Candidate minibinders against a DUF4288 domain-containing protein

A phenylalanine on one of the target's helices is the most distinctive feature of this site: in the starting pose, four binder side chains gather on it. The target is a DUF4288 domain-containing protein from Rhodococcus, and the binder is a 92-residue minibinder. Every structure here was modelled, and every verdict on binding came from a computed interface score, not from a measurement.

Target sequence: MTQHPTRDQPYFGIAIFELGKNDGVGCFYREDCYLIWAGDPAEAQSKFERKAGEQEYPLGAIDDQSYVKLAHLVDLAPVSDAVHTGTADLYSRHFSNIAAYRTFETLLGGDSIL

Starting binder sequence: MSLKEQIKKVNEELQKAGIVFELFGDSDKPISEETRRILEENPGKPVEDSIDLFEKLFELNKKLAEEGDEDAKKSAETLRLMLERMRERRKR

Predicted structure:
């Protein structure tokens, strides 16, 4: 059975995470960008959700001092040009607080995706 | 000033705005001590003009890639995609 037999298309997925610590210092925010290959938007959404969810961990899971929690799925869109690399973590940007990020990222004036 | 030094300077300007930009791959799963300190020391202002800084990073990495730097080639492609999406999102 050939699900999506011809080719996958690349999608650019952006998620923002809350990064906290057990020492009471405030949290920071990390924007991750993923390159996701999928045959259609629904598959891309599912892969994006899975990839973002895999980044989460509660206090105690990796170490006893930190956690990562998904705050928003910000954007998912097909890329304008073909990119021939496989699925990858493309970059991260860390922000001091969510307000700074919201000024930077206008889509967070809108919907929390999912 | 070399291209690498110019890139470092642009990243320092981003840090003053409360942004630490990292290529994904070897980034620490917990926020690194250095990144945490930078963010704490720079609570930051809204960064609407930071797109110019990322445009500068793109141009510098593109030039460095033309000199044969393979990491810069990957960085430039990533920044190109980031900038295209940022501009698309801002057309609304």
């Amino acid at each position: 059975m050939t699900q999506h037999p011809t080719r996958d298309q690349p999608y650019f997925g952006i998620a923002i995470f809350e990064l906290g610590k057990n020492d009471g210092v405030g949290c920071f925010y990390r924007e991750d960008c993923y390159l996701i290959w999928a045959g259609d938007p629904a598959e891309a959404q599912s892969k994006f959700e899975r990839k973002a969810g895999e980044q989460e961990y509660p206090l105690g899971a990796i170490d006893d001092q930190s956690y990562v929690k998904l705050a928003h799925l910000v954007d998912l869109a097909p890329v304008s040009d073909a990119v021939h690399t496989g699925t990858a973590d493309l970059y991260s940007r860390h922000f001091s607080n969510i307000a700074a990020y919201r000024t930077f990222e206008t889509l967070l004036g809108g919907d929390s995706i999912l | 000033m070399s291209l690498k030094e110019q890139i470092k300077k642009v990243n320092e300007e981003l840090q003053k705005a409360g942004i630490v930009f990292e290529l994904f791959g070897d980034s620490d799963k917990p926020i690194s001590e250095e990144t945490r300190r930078i963010l704490e020391e720079n609570p930051g202002k809204p960064v609407e003009d930071s797109i110019d800084l990322f445009e500068k990073l793109f141009e510098l990495n593109k030039k460095l890639a033309e000199e044969g730097d393979e990491d810069a080639k990957k960085s430039a492609e990533t920044l190109r995609l980031m900038l295209e999406r940022m501009r698309e999102r801002r057309k609304r």

That phenylalanine is target F104, met by binder V47, S50, F54 and M86. Beside it runs a target strand, L90 to F95, along which the binder's own first strand paired backbone to backbone. Binder helix 2 covered target F28 and H94, while helix 4 brought arginines to the acidic residues D75, D81 and E105. The starting design served as the first reference.

1. The first candidate carried P30V, in the loop before helix 2. P30 had made only slight contact with target Y57, D63 and S66. P30V yielded a binder that, compared to the reference, was predicted to grip the target about as firmly. V30 rested against target I62, and binder L39 picked up S96, but binder F24 lost its contact with L90. These small gains and losses may have offset one another. The reference stayed as it was.

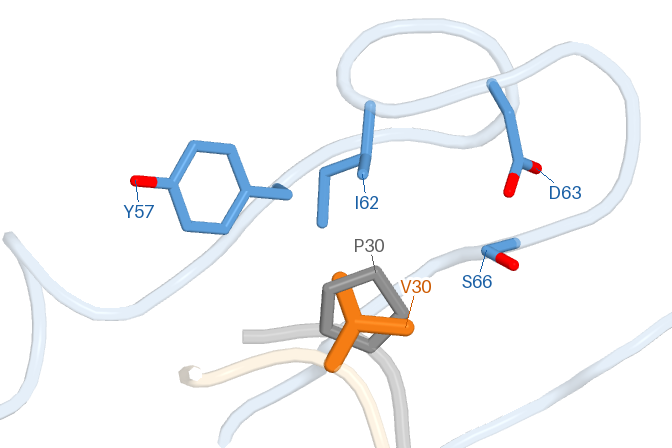
Close-up of P30V, with the old side chain in gray, the new one in orange and target residues Y57, I62, D63 and S66 in blue. Throughout, dashed lines are the polar contacts of just the one model drawn; only those that persist from model to model count as bonds in the text.

2. The next mutation was F21R, in binder strand 1. F21 had lain against target Y91 and R93. With F21R, the binder was expected to bind far less tightly. R21 could not be placed with confidence, so no new contacts can be described. A likely reason is that a positive charge replaced an aromatic ring close to the positively charged R93. The starting design remained the reference.

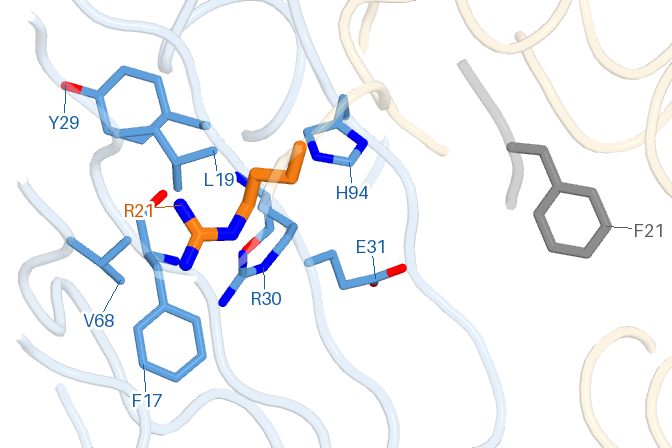
Close-up of F21R, the variant laid onto the earlier design's pose, with target residues including L19, R30, V68 and H94.

3. L81M followed, in binder helix 4, where L81 touched target F12 and V79. My guess, from the model alone, was that L81M left binding about unchanged. M81 met the same two residues. Both side chains are nonpolar and similar in size, which probably explains the small effect. The reference was kept.

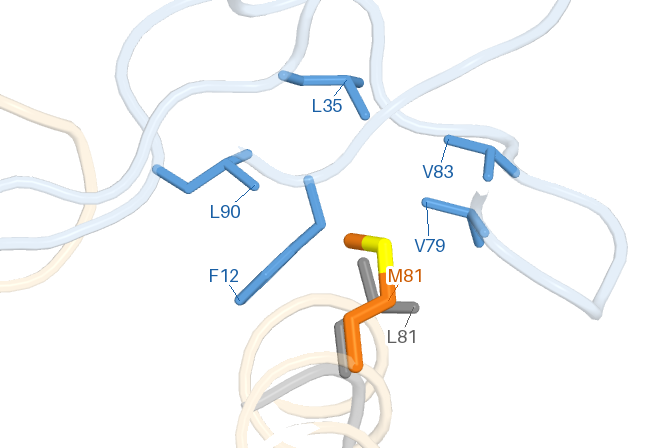
Close-up of L81M, with target residues F12, L35, V79, V83 and L90.

4. F24Y changed the loop just after strand 1. F24 paired with target L90 through its backbone and also covered L90 with its ring. Curator note — with F24Y in place, the binder plausibly bound the target about the same, as far as the prediction shows. Y24 kept the backbone pairing but not the side-chain contact, while binder R80 gained a hydrogen bond to the backbone of target D81. Tyrosine keeps the aromatic ring, which may be why little changed. The reference did not move.

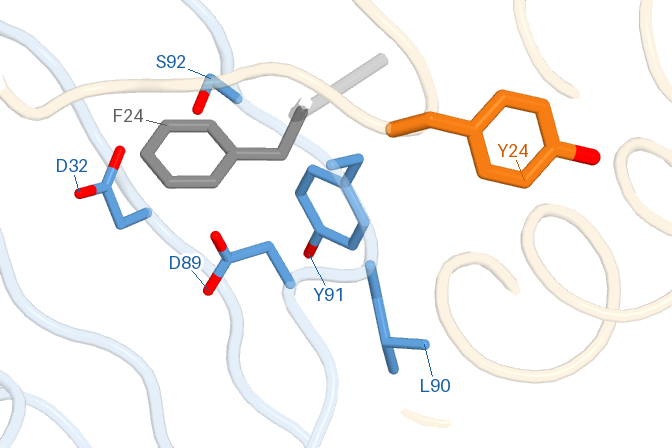
Close-up of F24Y, with target residues D32, D89, L90, Y91 and S92.

5. The same position then received F24R, again replacing the phenylalanine that sat on target L90. Once F24R was introduced, the binder became, by prediction, neither a clearly tighter nor a clearly weaker binder. R24 kept the backbone pairing with L90, formed a salt bridge with target D32, hydrogen-bonded to S92 and touched Y91. It also lay near target R30, and that like charge may have offset part of the gain. The reference was unchanged.

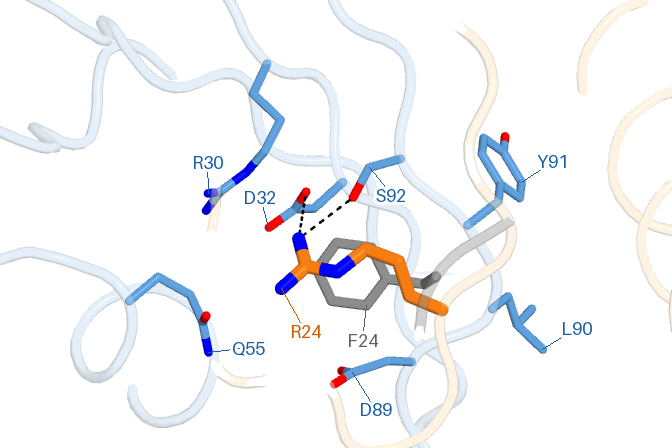
Close-up of F24R, with target residues R30, D32, Q55, D89, L90, Y91 and S92.

6. P30G returned to the loop before helix 2, where P30 lay loosely near target Y57, D63 and S66. P30G yielded a binder predicted to grip the target more firmly than the reference. G30 itself made only light contact, with target L19, R30, Y57 and V68, and binder V20 gained a further backbone hydrogen bond to H94. Glycine's small size and flexibility may have let the loop settle better, but the contacts do not prove it. P30G was carried forward as the new reference.

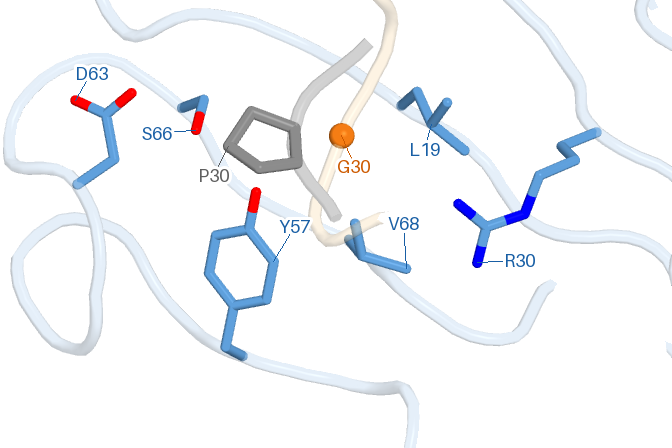
Close-up of P30G, with target residues L19, R30, Y57, D63, S66 and V68.

7. On that background came F54W, in binder helix 3. F54 had touched target R93 and F104. With F54W, the binder was expected to bind less tightly. W54 still met R93 but no longer reached F104. The larger ring system may simply have fitted this spot less well. The P30G design remained the reference.

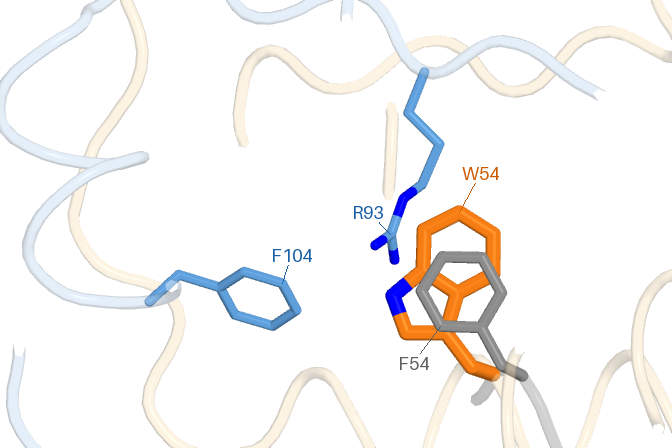
Close-up of F54W, with target residues R93 and F104.

8. M86Q altered binder helix 4, where M86 lay against target F104. My guess, following the prediction, was that M86Q weakened binding. Q86 stayed on F104 and added a hydrogen bond to target R93, while binder I19 lost its contact with R93. A polar side chain is probably a poorer partner for an aromatic ring than methionine, and the new hydrogen bond did not make up for it. The reference stood.

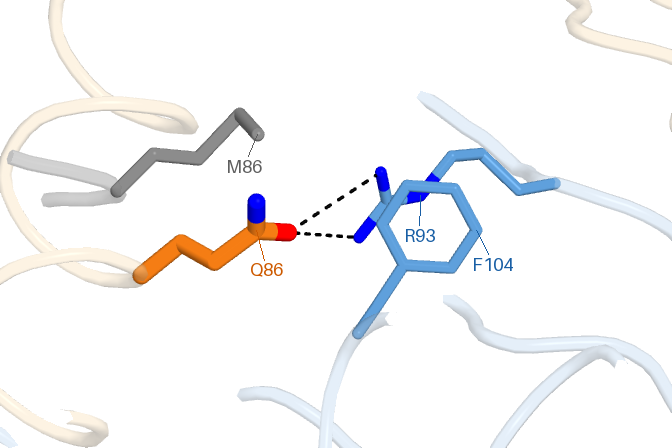
Close-up of M86Q, with target residues R93 and F104.

9. E22D shortened an acidic side chain in binder strand 1. E22 had paired with target S92 through its backbone. Curator note — with E22D in place, the binder plausibly bound the target worse, according to the prediction. D22 kept that pairing, but binder V20 lost a backbone hydrogen bond to H94, and K29 gained one to target R30. The charge was the same, and these contacts do not clearly account for the drop. The reference was retained.

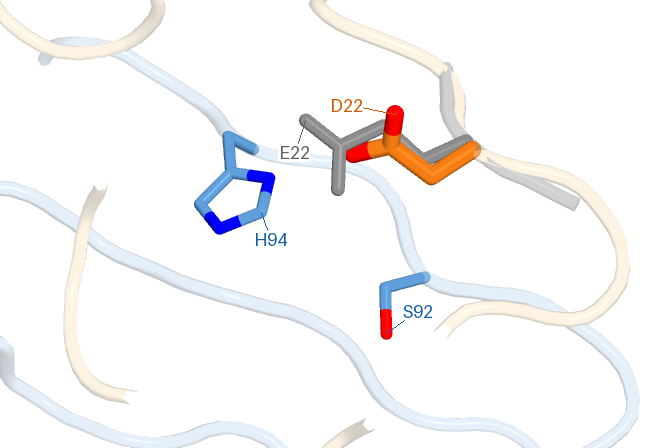
Close-up of E22D, with target residues S92 and H94.

10. G25F placed a large ring in the loop after strand 1, where G25 had only brushed target D89. Once G25F was introduced, the binder became, by prediction, neither a clearly tighter nor a clearly weaker binder. F25 touched target D32, Y34, D89, L90, Y91 and S92, and binder E77 hydrogen-bonded to the backbone of H84. Why so much added contact brought no predicted gain is not evident from the pose. The reference was not replaced.

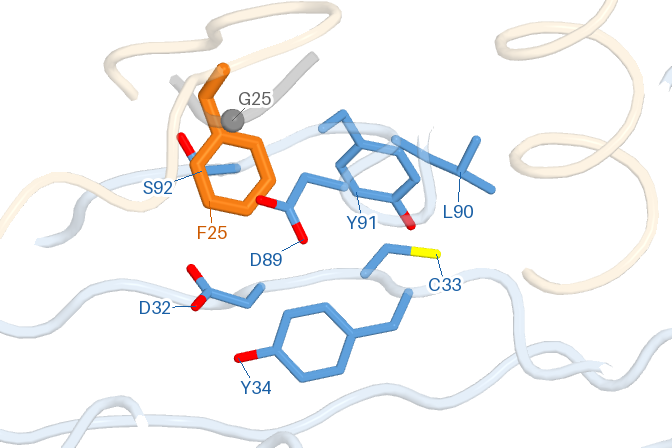
Close-up of G25F, with target residues D32, C33, Y34, D89, L90, Y91 and S92.

11. K8Q lay in binder helix 1, where K8 had no lasting contact with the target. K8Q yielded a binder that, compared to the reference, was predicted to grip the target about as firmly. Q8 made no lasting contact either, although binder I31 lost its touch on target H94. Removing a charge this far from the interface probably mattered little. The reference was left alone.

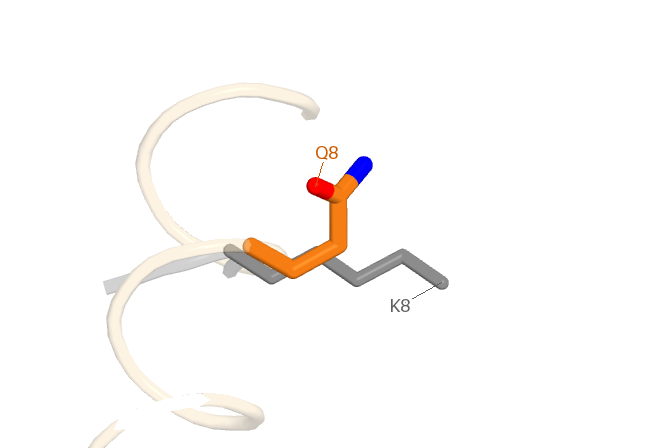
Close-up of K8Q, where no target residue is close enough to be drawn.

12. V47T changed the loop leading into binder helix 3. In the reference, V47 no longer held any steady contact with the target. With V47T, the binder was expected to bind more tightly. T47 only grazed target L107, but nearby E48 reached L107 and I51 reached L108. Against that, binder M86 lost F104 and M82 lost R93. Threonine's polarity may suit this exposed loop, though the mixed contacts leave the reason open. The design with both P30G and V47T became the reference.

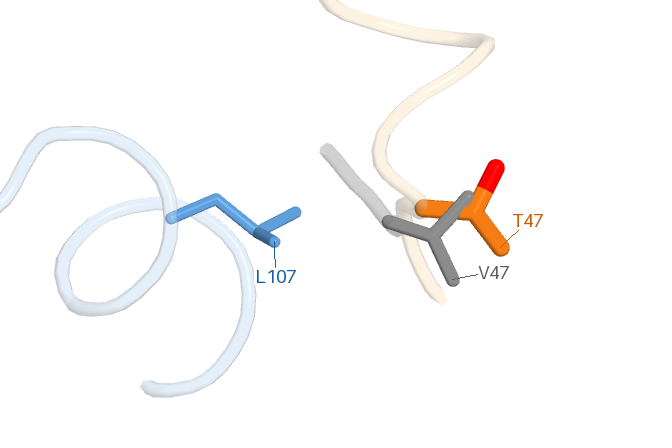
Close-up of V47T, with target residue L107.

13. T35P was placed in binder helix 2, where T35 touched target H94. My guess, based on the prediction, was that T35P weakened binding greatly. The whole pose shifted: P35 had no steady contact, F24 lost its backbone pairing with L90, G30 its backbone hydrogen bond to Y57, and I31 its contact with H94. Rigid proline often disturbs a helix, which may be what happened here. The reference held.

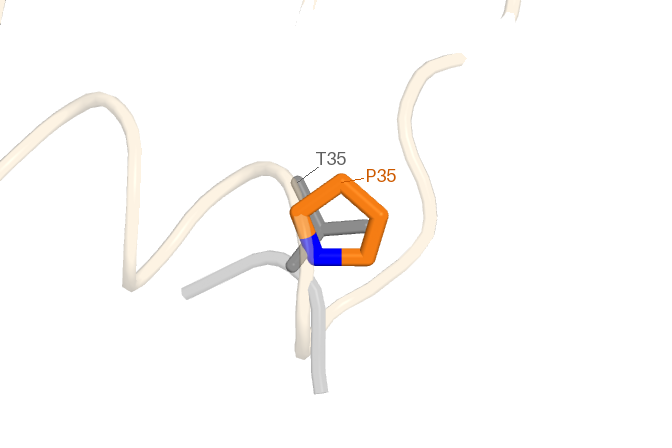
Close-up of T35P, the old binder laid onto the new pose, where no target residue is close enough to be drawn.

14. M82F altered binder helix 4, where M82 lay on target Y91. Curator note — with M82F in place, the binder plausibly bound the target far worse, by the model's estimate. F82 touched both Y91 and R93, yet binder R80 lost its salt bridge with target D81. The stiffer, bulkier ring may have disturbed its neighbors. The reference was kept.

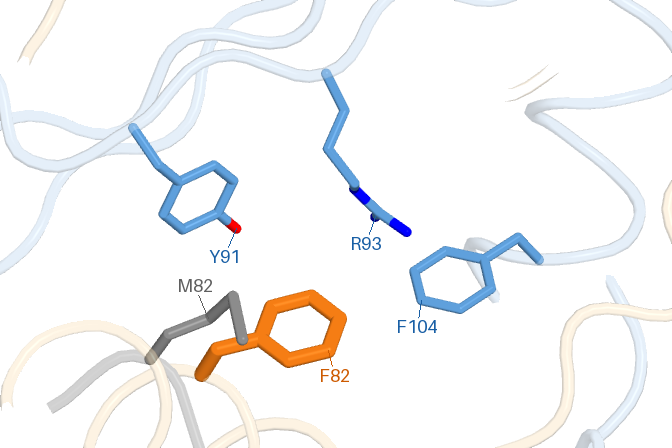
Close-up of M82F, with target residues Y91, R93 and F104.

15. F24N revisited the loop after strand 1, where F24 still held its backbone pairing with target L90. Once F24N was introduced, the binder became, by prediction, a weaker binder. N24 lost that pairing and stayed only loosely near D89, L90 and Y91. Binder E48 and I51 also lost their contacts with L107 and L108. A small polar side chain may anchor this loop less well than the larger ones. The reference remained in place.

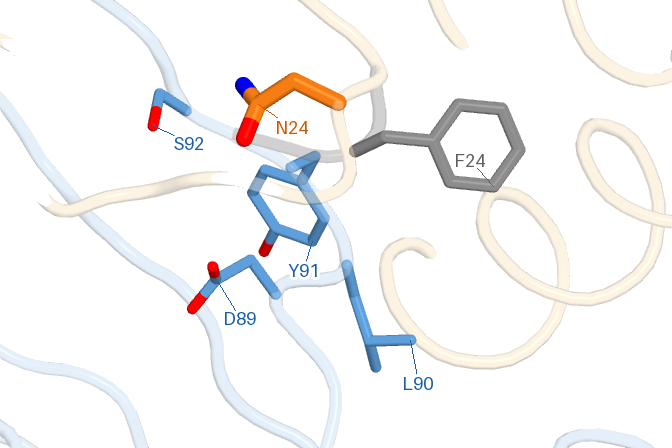
Close-up of F24N, with target residues D89, L90, Y91 and S92.

16. T78Y put a large ring in binder helix 4, where T78 touched target L90. T78Y yielded a binder predicted to grip the target far less firmly than the reference. Y78 could not be placed with confidence, so its contacts are unknown. Tyrosine is much larger than threonine, and there may have been no room for it. The reference was unchanged.

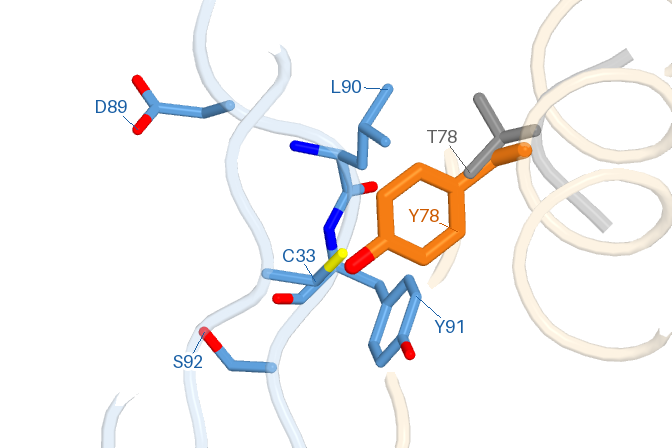
Close-up of T78Y, the variant laid onto the earlier design's pose, with target residues C33, D89, L90, Y91 and S92.

The best design overall therefore carried P30G and V47T, and was predicted to bind far better than the starting design.

Final binder sequence: MSLKEQIKKVNEELQKAGIVFELFGDSDKGISEETRRILEENPGKPTEDSIDLFEKLFELNKKLAEEGDEDAKKSAETLRLMLERMRERRKR

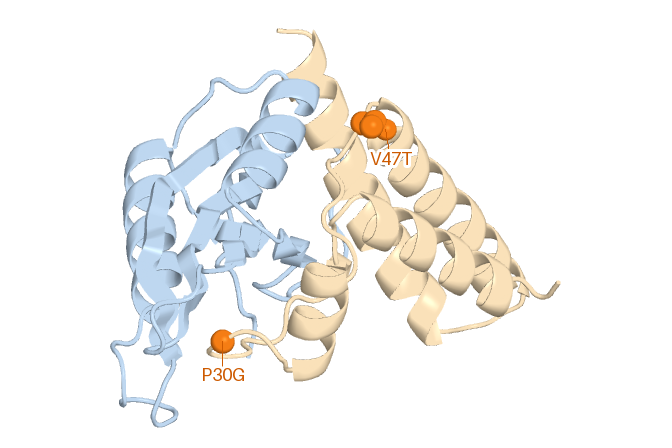
The whole final complex, with the target in pale blue, the binder in pale orange and the side chains that differ from the start as orange spheres.

What this target wants, as far as the predictions go, is a binder strand paired with its L90 to H94 stretch and nonpolar side chains around F104, L107 and L108. At position 21 they favor an aromatic ring over arginine, beside target Y91 and R93. Position 24 tolerated phenylalanine, tyrosine or arginine, all of which kept the backbone pairing with L90; asparagine lost it and scored worse. Phenylalanine at 54 and methionine at 86 were preferred to tryptophan and glutamine near F104.

Helix 4 appears to need a small side chain at 78 and a flexible, nonpolar one at 82, with aromatic rings avoided at both. Leucine and methionine did equally well at 81. The salt bridges from binder R80, R85 and R89 to target D81, D75 and E105 look worth keeping, although no mutation tested those arginines directly. In helix 2, proline at 35 is best avoided. In the loops, glycine at 30 and threonine at 47 were favored, for reasons the contacts only partly show; valine at 30 brought no gain, so removing the proline was not enough by itself. Added contact is also an unreliable guide: the rings at 25 and 82 both touched more of the target, and neither improved the prediction.